# Interface changes in a minibinder designed against ORF26

The starting design is a 66-residue minibinder whose two helices lie against ORF26 from Nitrosopumilaceae spindle-shaped virus.

Target sequence: MAGMKKIFLDENIRNAKLVRKLRKLGYKLVFTPQGVSDYDLEDWLVTRDDIVMVTKDIEFDLKFVENKSFLIDHSEPVNGCVILIDAFMSQFKK

Starting design: NLEDELMERNEKGYDIAYDSVIENSGGLSDEEIDKLLEKELKMVDKIQKKEDKKIIKKIKKERKRQ

Computed backbone of the complex, before any changes:
Amino acid sequence: MAGMKKIFLDENIRNAKLVRKLRKLGYKLVFTPQGVSDYDLEDWLVTRDDIVMVTKDIEFDLKFVENKSFLIDHSEPVNGCVILIDAFMSQFKK
Amino acid sequence: NLEDELMERNEKGYDIAYDSVIENSGGLSDEEIDKLLEKELKMVDKIQKKEDKKIIKKIKKERKRQ
Repeated sequence: MAGMKKIFLDENIRNAKLVRKLRKLGYKLVFTPQGVSDYDLEDWLVTRDDIVMVTKDIEFDLKFVENKSFLIDHSEPVNGCVILIDAFMSQFKK
Repeated sequence: NLEDELMERNEKGYDIAYDSVIENSGGLSDEEIDKLLEKELKMVDKIQKKEDKKIIKKIKKERKRQ
């Protein structure tokens, strides 16, 4: 499927309700290794165009990485996170 | 390679746990499903902890070669 990207979820953002709702929308979810830093993954993520990293970590700077990450606010409730993530991912679904 | 390890780890642990909860969730409310899923995903976290440390070491080693 053209434009089908995987969503990588950091251990700080993933919870059961978010996972269930995103999977119901049809997204492939991958849980990052426990304890990995976003900087550890950054160089690898730069080499790929099929992954979006969703994170709450404001120190994670992927602006340079061309839509390969999406930062979620700490205070955003699960339903809002789902809406925002789905909207972000929709730009890749052509 | 790293992608294959991450995907296999996710498939054999987290995806299986998710699918098992959903398949056995007949008659449960969404709240009950979410509670069961949270418990099962955390159990996979415990099982995966040592492998995750090994994967992180491989990631850091790969970065040094680049």

Helix 1 runs from the target's Trp44 past Pro33 and Phe31 to Arg23. Helix 2 begins with acidic side chains facing the target's Arg20, crosses Ala16 and follows the Pro33–Val36 loop to Asp40. All structures and effects on binding described here are computed predictions, untested by experiment. Each variant is compared with the parent sequence, the best design up to that point.

## Y18D + E38Y

The Y18D + E38Y variant ranks far worse and cannot be placed reliably on the target. In the parent sequence, Tyr18 rests against the target's Val19, Arg20 and Arg23, while Glu38 hydrogen-bonds to the Ala16 backbone. A short aspartate probably cannot cover the same surface as a ring, though either change could be responsible.

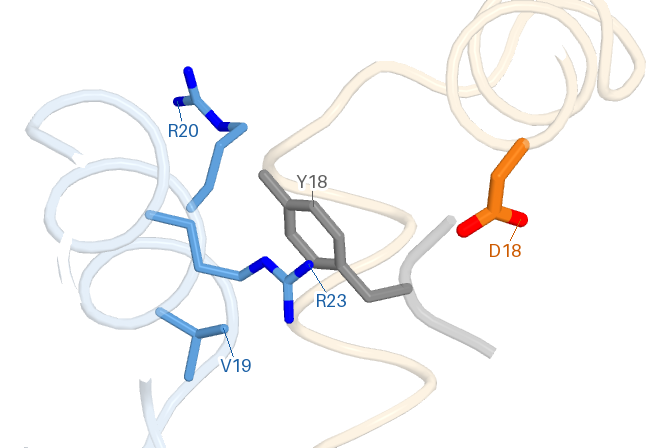
Y18D overlaid on the parent pose, with the old side chain gray, the new one orange and target Val19, Arg20 and Arg23 blue. Each close-up shows one of several predicted models, with close polar atoms joined by dashes; the discussion ignores those that don't recur across predictions.

## Y18V + L37A

Y18V + L37A ranks worse. The binder's Val18 reaches target Ala16 and Val19 but not the arginines, and Ala37 only grazes Ala16. The binder's Asp30 also loses its salt bridge to Arg20, suggesting that the smaller side chains support this region less well.

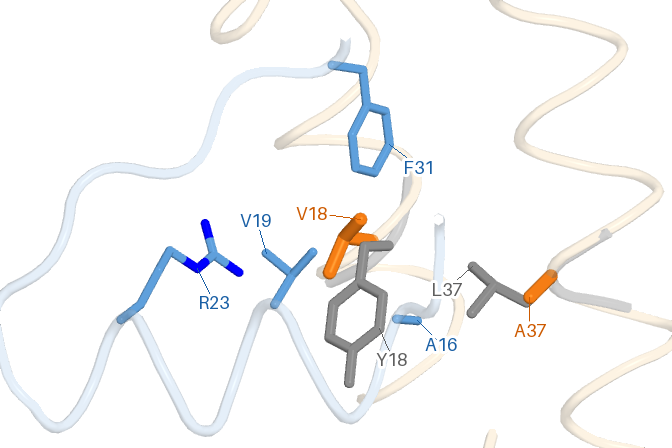
Y18V + L37A near target Ala16 and Val19, with the old binder overlaid on the new pose.

## D34S + Q48E

With D34S + Q48E, the design ranks worse. Binder Ser34 stays against target Lys17 but, being neutral, cannot keep the salt bridge to Arg20. Glu48 gives up a faint contact with target Gln34, and distant salt bridges to Lys6 and Asp40 disappear. Lost charge pairing is a plausible cause.

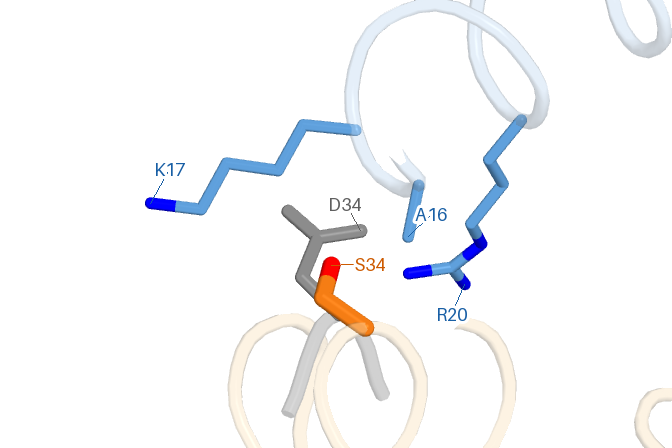
D34S beside target Ala16, Lys17 and Arg20.

## E3I + N10R + D45E + I59V

Combining E3I + N10R + D45E + I59V gives a far worse rank and no dependable model of the complex. Isoleucine cannot reproduce Glu3's salt bridges to target Lys6 and Arg48, and arginine may be too long to replace Asn10 against the target backbone. The individual effects remain unresolved.

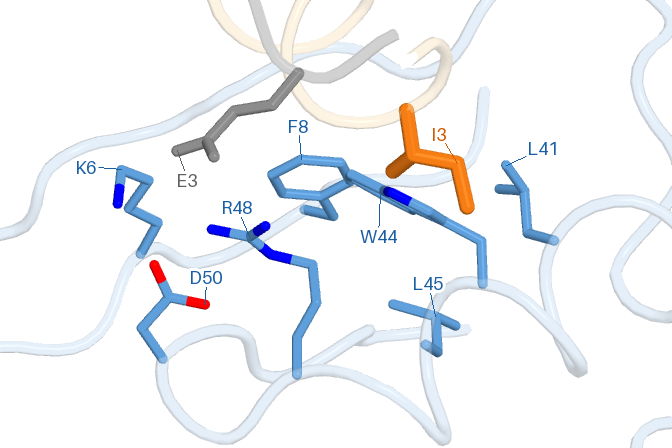
E3I overlaid on the parent pose near target Lys6, Trp44 and Arg48.

## L2F + E3V + Y18M + I59Q

L2F + E3V + Y18M + I59Q ranks about the same and is not kept. The binder shifts, leaving Phe2 and Gln59 without steady partners, while Val3 meets target Trp44 and Met18 lies against Arg23 and Phe31. New bonds from binder Asp4 to Trp44 and Arg48 may offset the loss of Glu3's salt bridges.

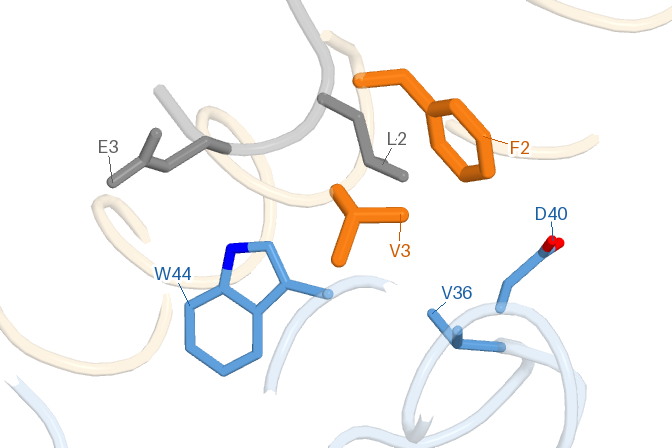
E3V + L2F near target Val36, Asp40 and Trp44, with the old binder overlaid on the new pose.

## E3D + E11Y + E38M + I56L

The variant carrying E3D + E11Y + E38M + I56L ranks far worse. In a shifted pose, Asp3 lacks the salt bridges to target Lys6 and Arg48, Met38 leaves Ala16, and Leu56 keeps Gly35 and Val36 but loses Pro33. The binder's Tyr11 only skims the surface, apparently offering little in return.

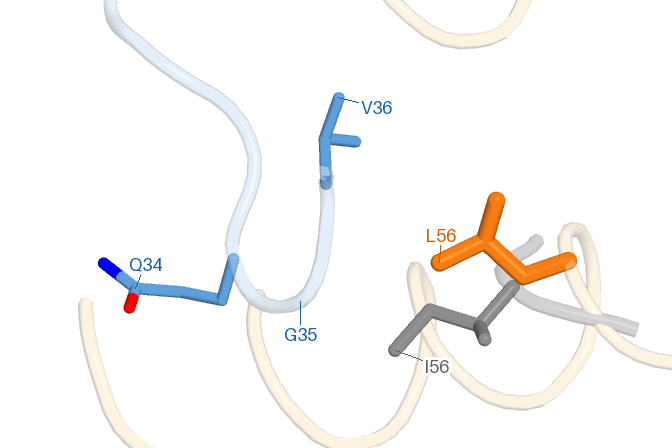
I56L by target Gln34, Gly35 and Val36, with the old binder overlaid on the new pose.

## E38I + R63A

The pair E38I + R63A ranks worse. Binder Ile38 lies against target Arg14, Asn15 and Ala16 but loses the backbone hydrogen bond. Ala63 forfeits the salt bridges to target Asp40 and Asp43. The added packing seems insufficient to replace these polar interactions.

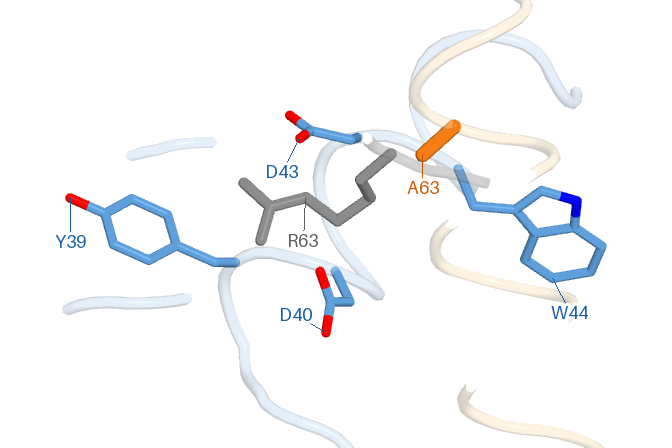
R63A facing target Tyr39, Asp40, Asp43 and Trp44.

## D30K + L37M + Q48W + I55V

D30K + L37M + Q48W + I55V ranks far worse, and its placement is uncertain. Lys30 puts a positive charge where the binder's aspartate pairs with target Arg20. Repulsion is a reasonable explanation, although the accompanying changes may contribute.

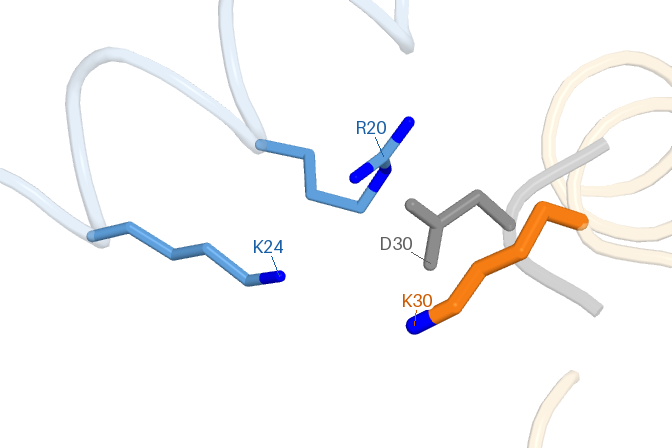
D30K near target Arg20 and Lys24.

## D19Y + D34W

Introducing D19Y + D34W makes the design rank far worse, with no reliable bound arrangement. In the parent sequence, these aspartates pair with target Arg23 and Arg20. Bulky neutral rings cannot form those salt bridges and may also crowd the interface.

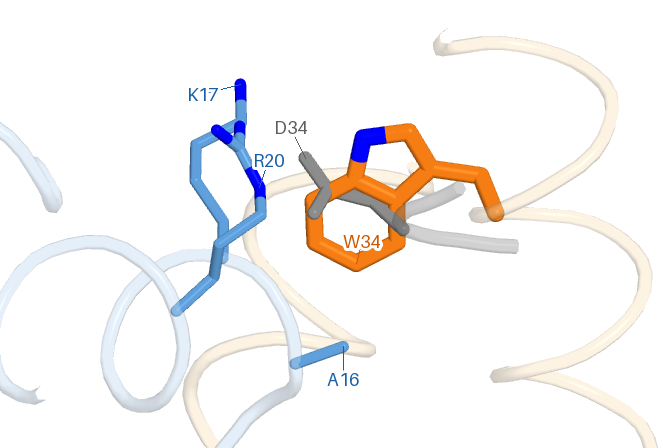
D34W overlaid on the parent pose beside target Ala16, Lys17 and Arg20.

## L2F + L6S + M7I + E38N

The L2F + L6S + M7I + E38N variant ranks far worse. Its pose is too uncertain to interpret, but the parent sequence offers a clue: Leu6 sits against target Pro33 and Trp44, and Met7 against Lys6 and Val30. A small polar serine and a branched isoleucine may fit this largely nonpolar patch poorly.

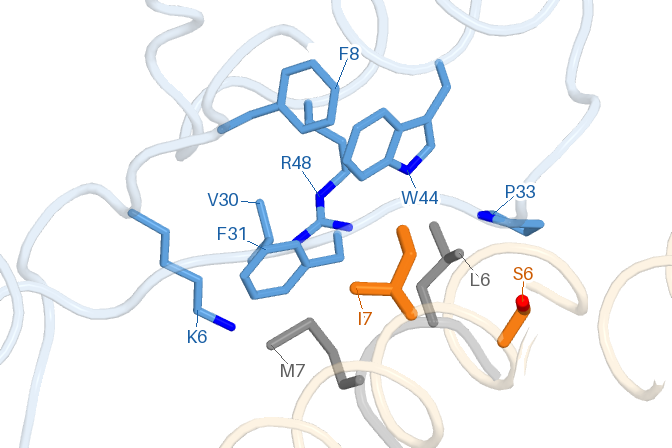
M7I + L6S among target Lys6, Val30, Pro33 and Trp44.

## E3K + D34L + L41I + R63K

Together, E3K + D34L + L41I + R63K rank far worse and yield no trustworthy complex. Lys3 reverses a binder charge that faces target Lys6 and Arg48, while Leu34 removes a partner for Arg20. Both plausibly suit these basic sites less well, but neither is tested alone.

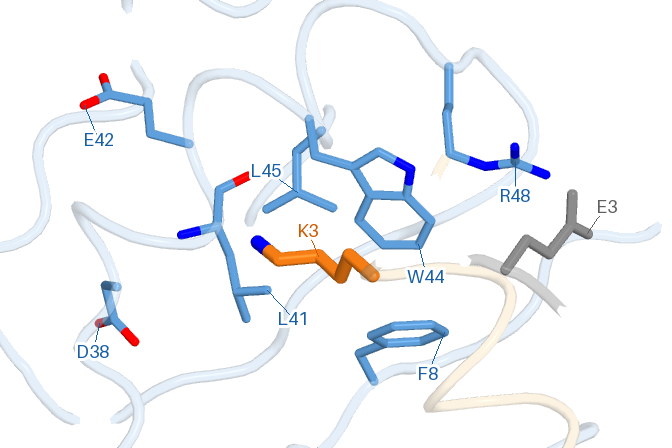
E3K overlaid on the parent pose near target Phe8, Trp44 and Arg48.

## L6I + R9M + N10R + I59V

For L6I + R9M + N10R + I59V, the rank is far worse and the binder's position is unresolved. Arg9 and Asn10 of the parent sequence hydrogen-bond to the target backbone along Leu29–Thr32. Methionine's side chain cannot donate such bonds, and a large arginine at position 10 may crowd the loop, but the cause is unclear.

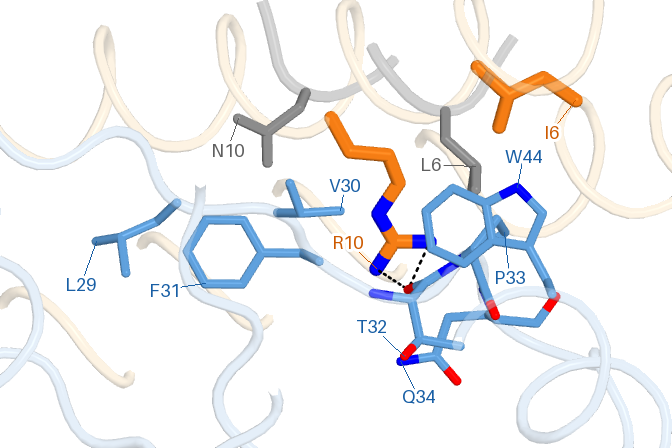
N10R + L6I beside the target's Leu29–Gln34 stretch and Trp44.

## R9K + Q48L

R9K + Q48L ranks better and becomes the parent sequence. Neither new side chain holds a steady contact, whereas Arg9 bonded to the backbone of target Phe31 and Thr32, and Gln48 brushed Gln34.

Instead, the binder shifts. Its Asp4 gains a hydrogen bond to target Trp44 and a salt bridge to Arg48, Met7 settles against Pro33, and Glu3 loses its salt bridges. The benefit may come from this repositioning of helix 1, though it cannot be assigned to either change alone.

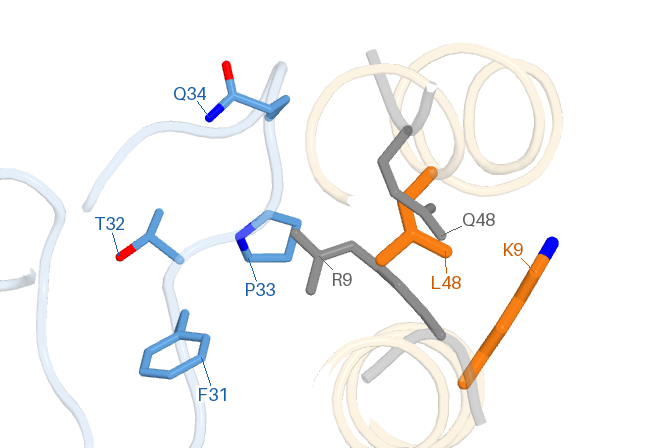
R9K + Q48L near target Phe31, Thr32, Pro33 and Gln34.

## D15A + E38L

Against the new parent sequence, D15A + E38L ranks far worse. Binder Ala15 loses the salt bridge to target Arg23, and Leu38 retains only a glancing contact with Ala16, without the hydrogen bond. Other contacts hold, which points to these local losses.

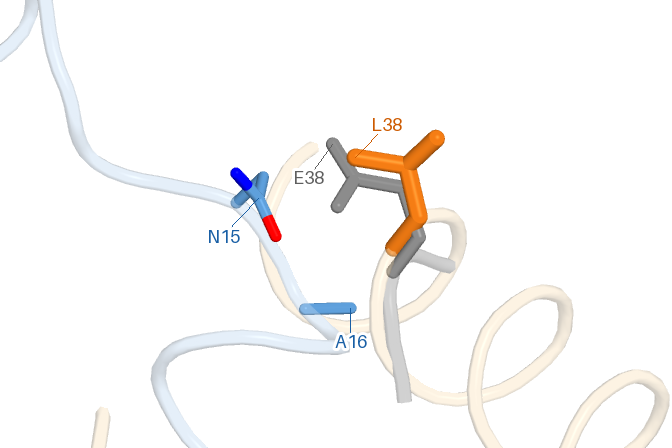
E38L beside target Asn15 and Ala16.

## L6F + Y14F + E38D + L41V

L6F + Y14F + E38D + L41V ranks far worse and has no convincing pose. The changes enlarge the binder side chain at target Pro33, remove a hydroxyl near Phe31 and shorten side chains near Ala16. No contact evidence shows which of these fairly conservative replacements matters.

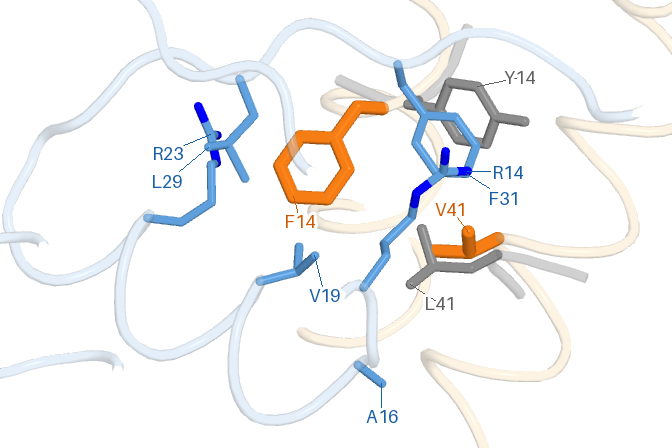
Y14F + L41V near target Arg14, Ala16, Val19 and Phe31.

## L6Y + L37Y + L41F + K60R

The design ranks worse with L6Y + L37Y + L41F + K60R. Each new side chain gains locally: Tyr6 reaches target Trp44, Tyr37 adds Asn15, Phe41 meets Arg14 and Phe31, and Arg60 pairs with Asp40. However, binder Glu3 loses its contact with Trp44 and Asp4 its hydrogen bond, so the extra bulk may disturb the fit elsewhere.

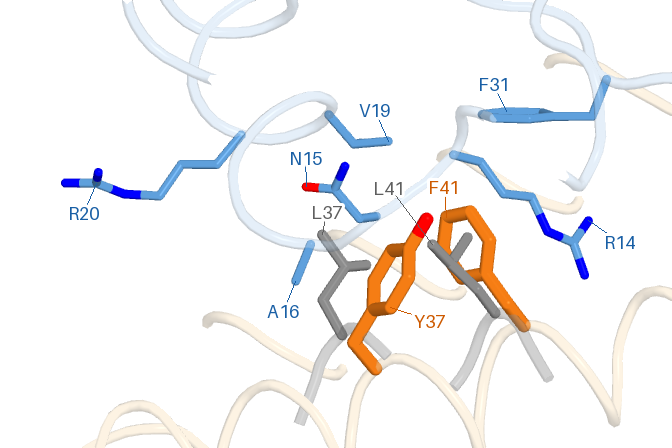
L37Y + L41F among target Arg14, Asn15, Ala16, Val19 and Phe31.

## E3I + N10D + S29D + D45E

E3I + N10D + S29D + D45E ranks far worse. Binder Ile3 adds contact with target Asp40, and Asp29 stays off the interface, but Asp10 largely withdraws from target Pro33. The longer Glu45 keeps the Arg14 salt bridge while approaching the target's Glu11. Repulsion there and looser loop contact could both contribute.

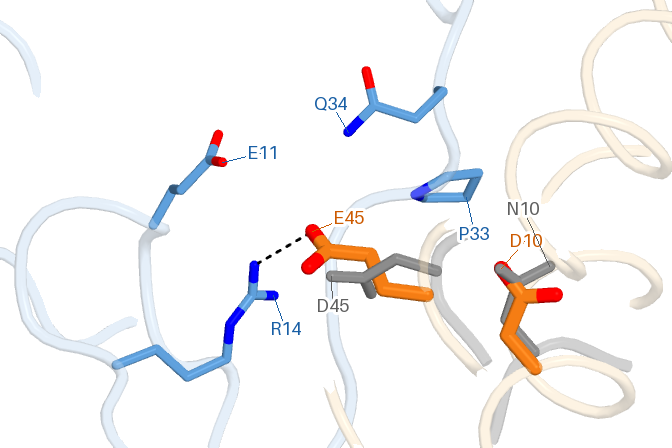
D45E + N10D near target Glu11, Arg14, Pro33 and Gln34.

## E3M + D19N + L36V + E38D

The E3M + D19N + L36V + E38D variant ranks better and is carried forward as the parent sequence. Where Glu3 touched only target Trp44, Met3 also reaches Val36 and Asp40. Binder Asn19 loses the Arg23 salt bridge, Asp38 loses the Ala16 hydrogen bond, and the binder's own Val36 has no steady target partner.

Broader packing by the flexible, nonpolar methionine is the likeliest gain, although it is not isolated. The two lost polar interactions appear dispensable in this combination.

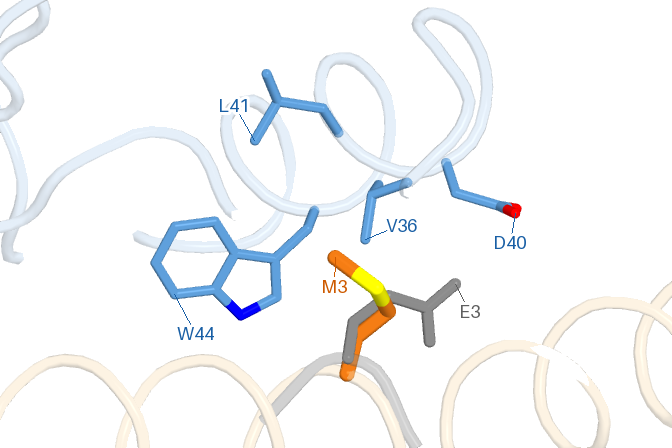
E3M beside target Val36, Asp40, Leu41 and Trp44.

## E11Y + Y18D

With E11Y + Y18D, the design ranks far worse. Binder Tyr11 spreads over target Lys6, Lys28 and Leu29 but sacrifices the Lys6 salt bridge. Asp18 gains a salt bridge to target Arg23 while losing Arg20. The new contacts apparently cannot replace the charge at position 11, the ring at position 18, or both.

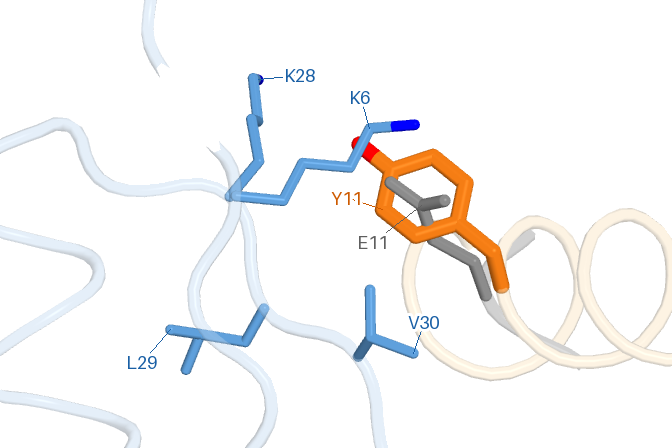
E11Y near target Lys6, Lys28, Leu29 and Val30.

## The resulting design and what the predictions favor

The best design carries R9K + Q48L and E3M + D19N + L36V + E38D. It ranks far better than the starting design, and its interface is predicted with confidence.

Final sequence: NLMDELMEKNEKGYDIAYNSVIENSGGLSDEEIDKVLDKELKMVDKILKKEDKKIIKKIKKERKRQ

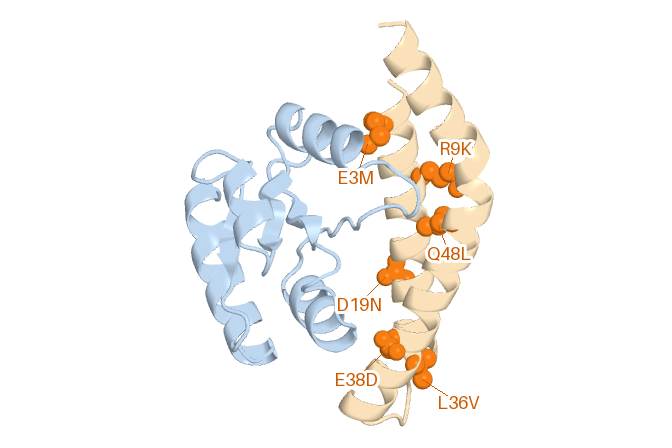
The final complex, with ORF26 pale blue, the binder pale orange and side chains that differ from the start as orange spheres.

The predictions favor acidic binder residues opposite the target's basic ones: Asp4 at Arg48, Glu11 at Lys6, Asp15 at Arg23, Asp30 and Asp34 at Arg20, and Asp45 at Arg14. The binder's Arg63 supplies the reverse pairing with Asp40.

They also favor nonpolar binder side chains between these pairs: Met3, Leu6 and Met7 over the target's Pro33, Val36 and Trp44; Leu37 and Leu41 at Ala16; and Ile56 and Ile59 along Gly35–Asp40. The binder's Tyr14 covers Phe31, Tyr18 lies against Arg20 and Arg23, and a compact, neutral Asn10 meets Pro33.

Variants tend to rank worse when they remove the acids facing Arg20, put a short side chain at binder position 18, charge position 10 or add several aromatic rings at once. Because every variant combines changes, these preferences are inferences, and the predictions appear to reward the fit of the whole interface more than any added local contact.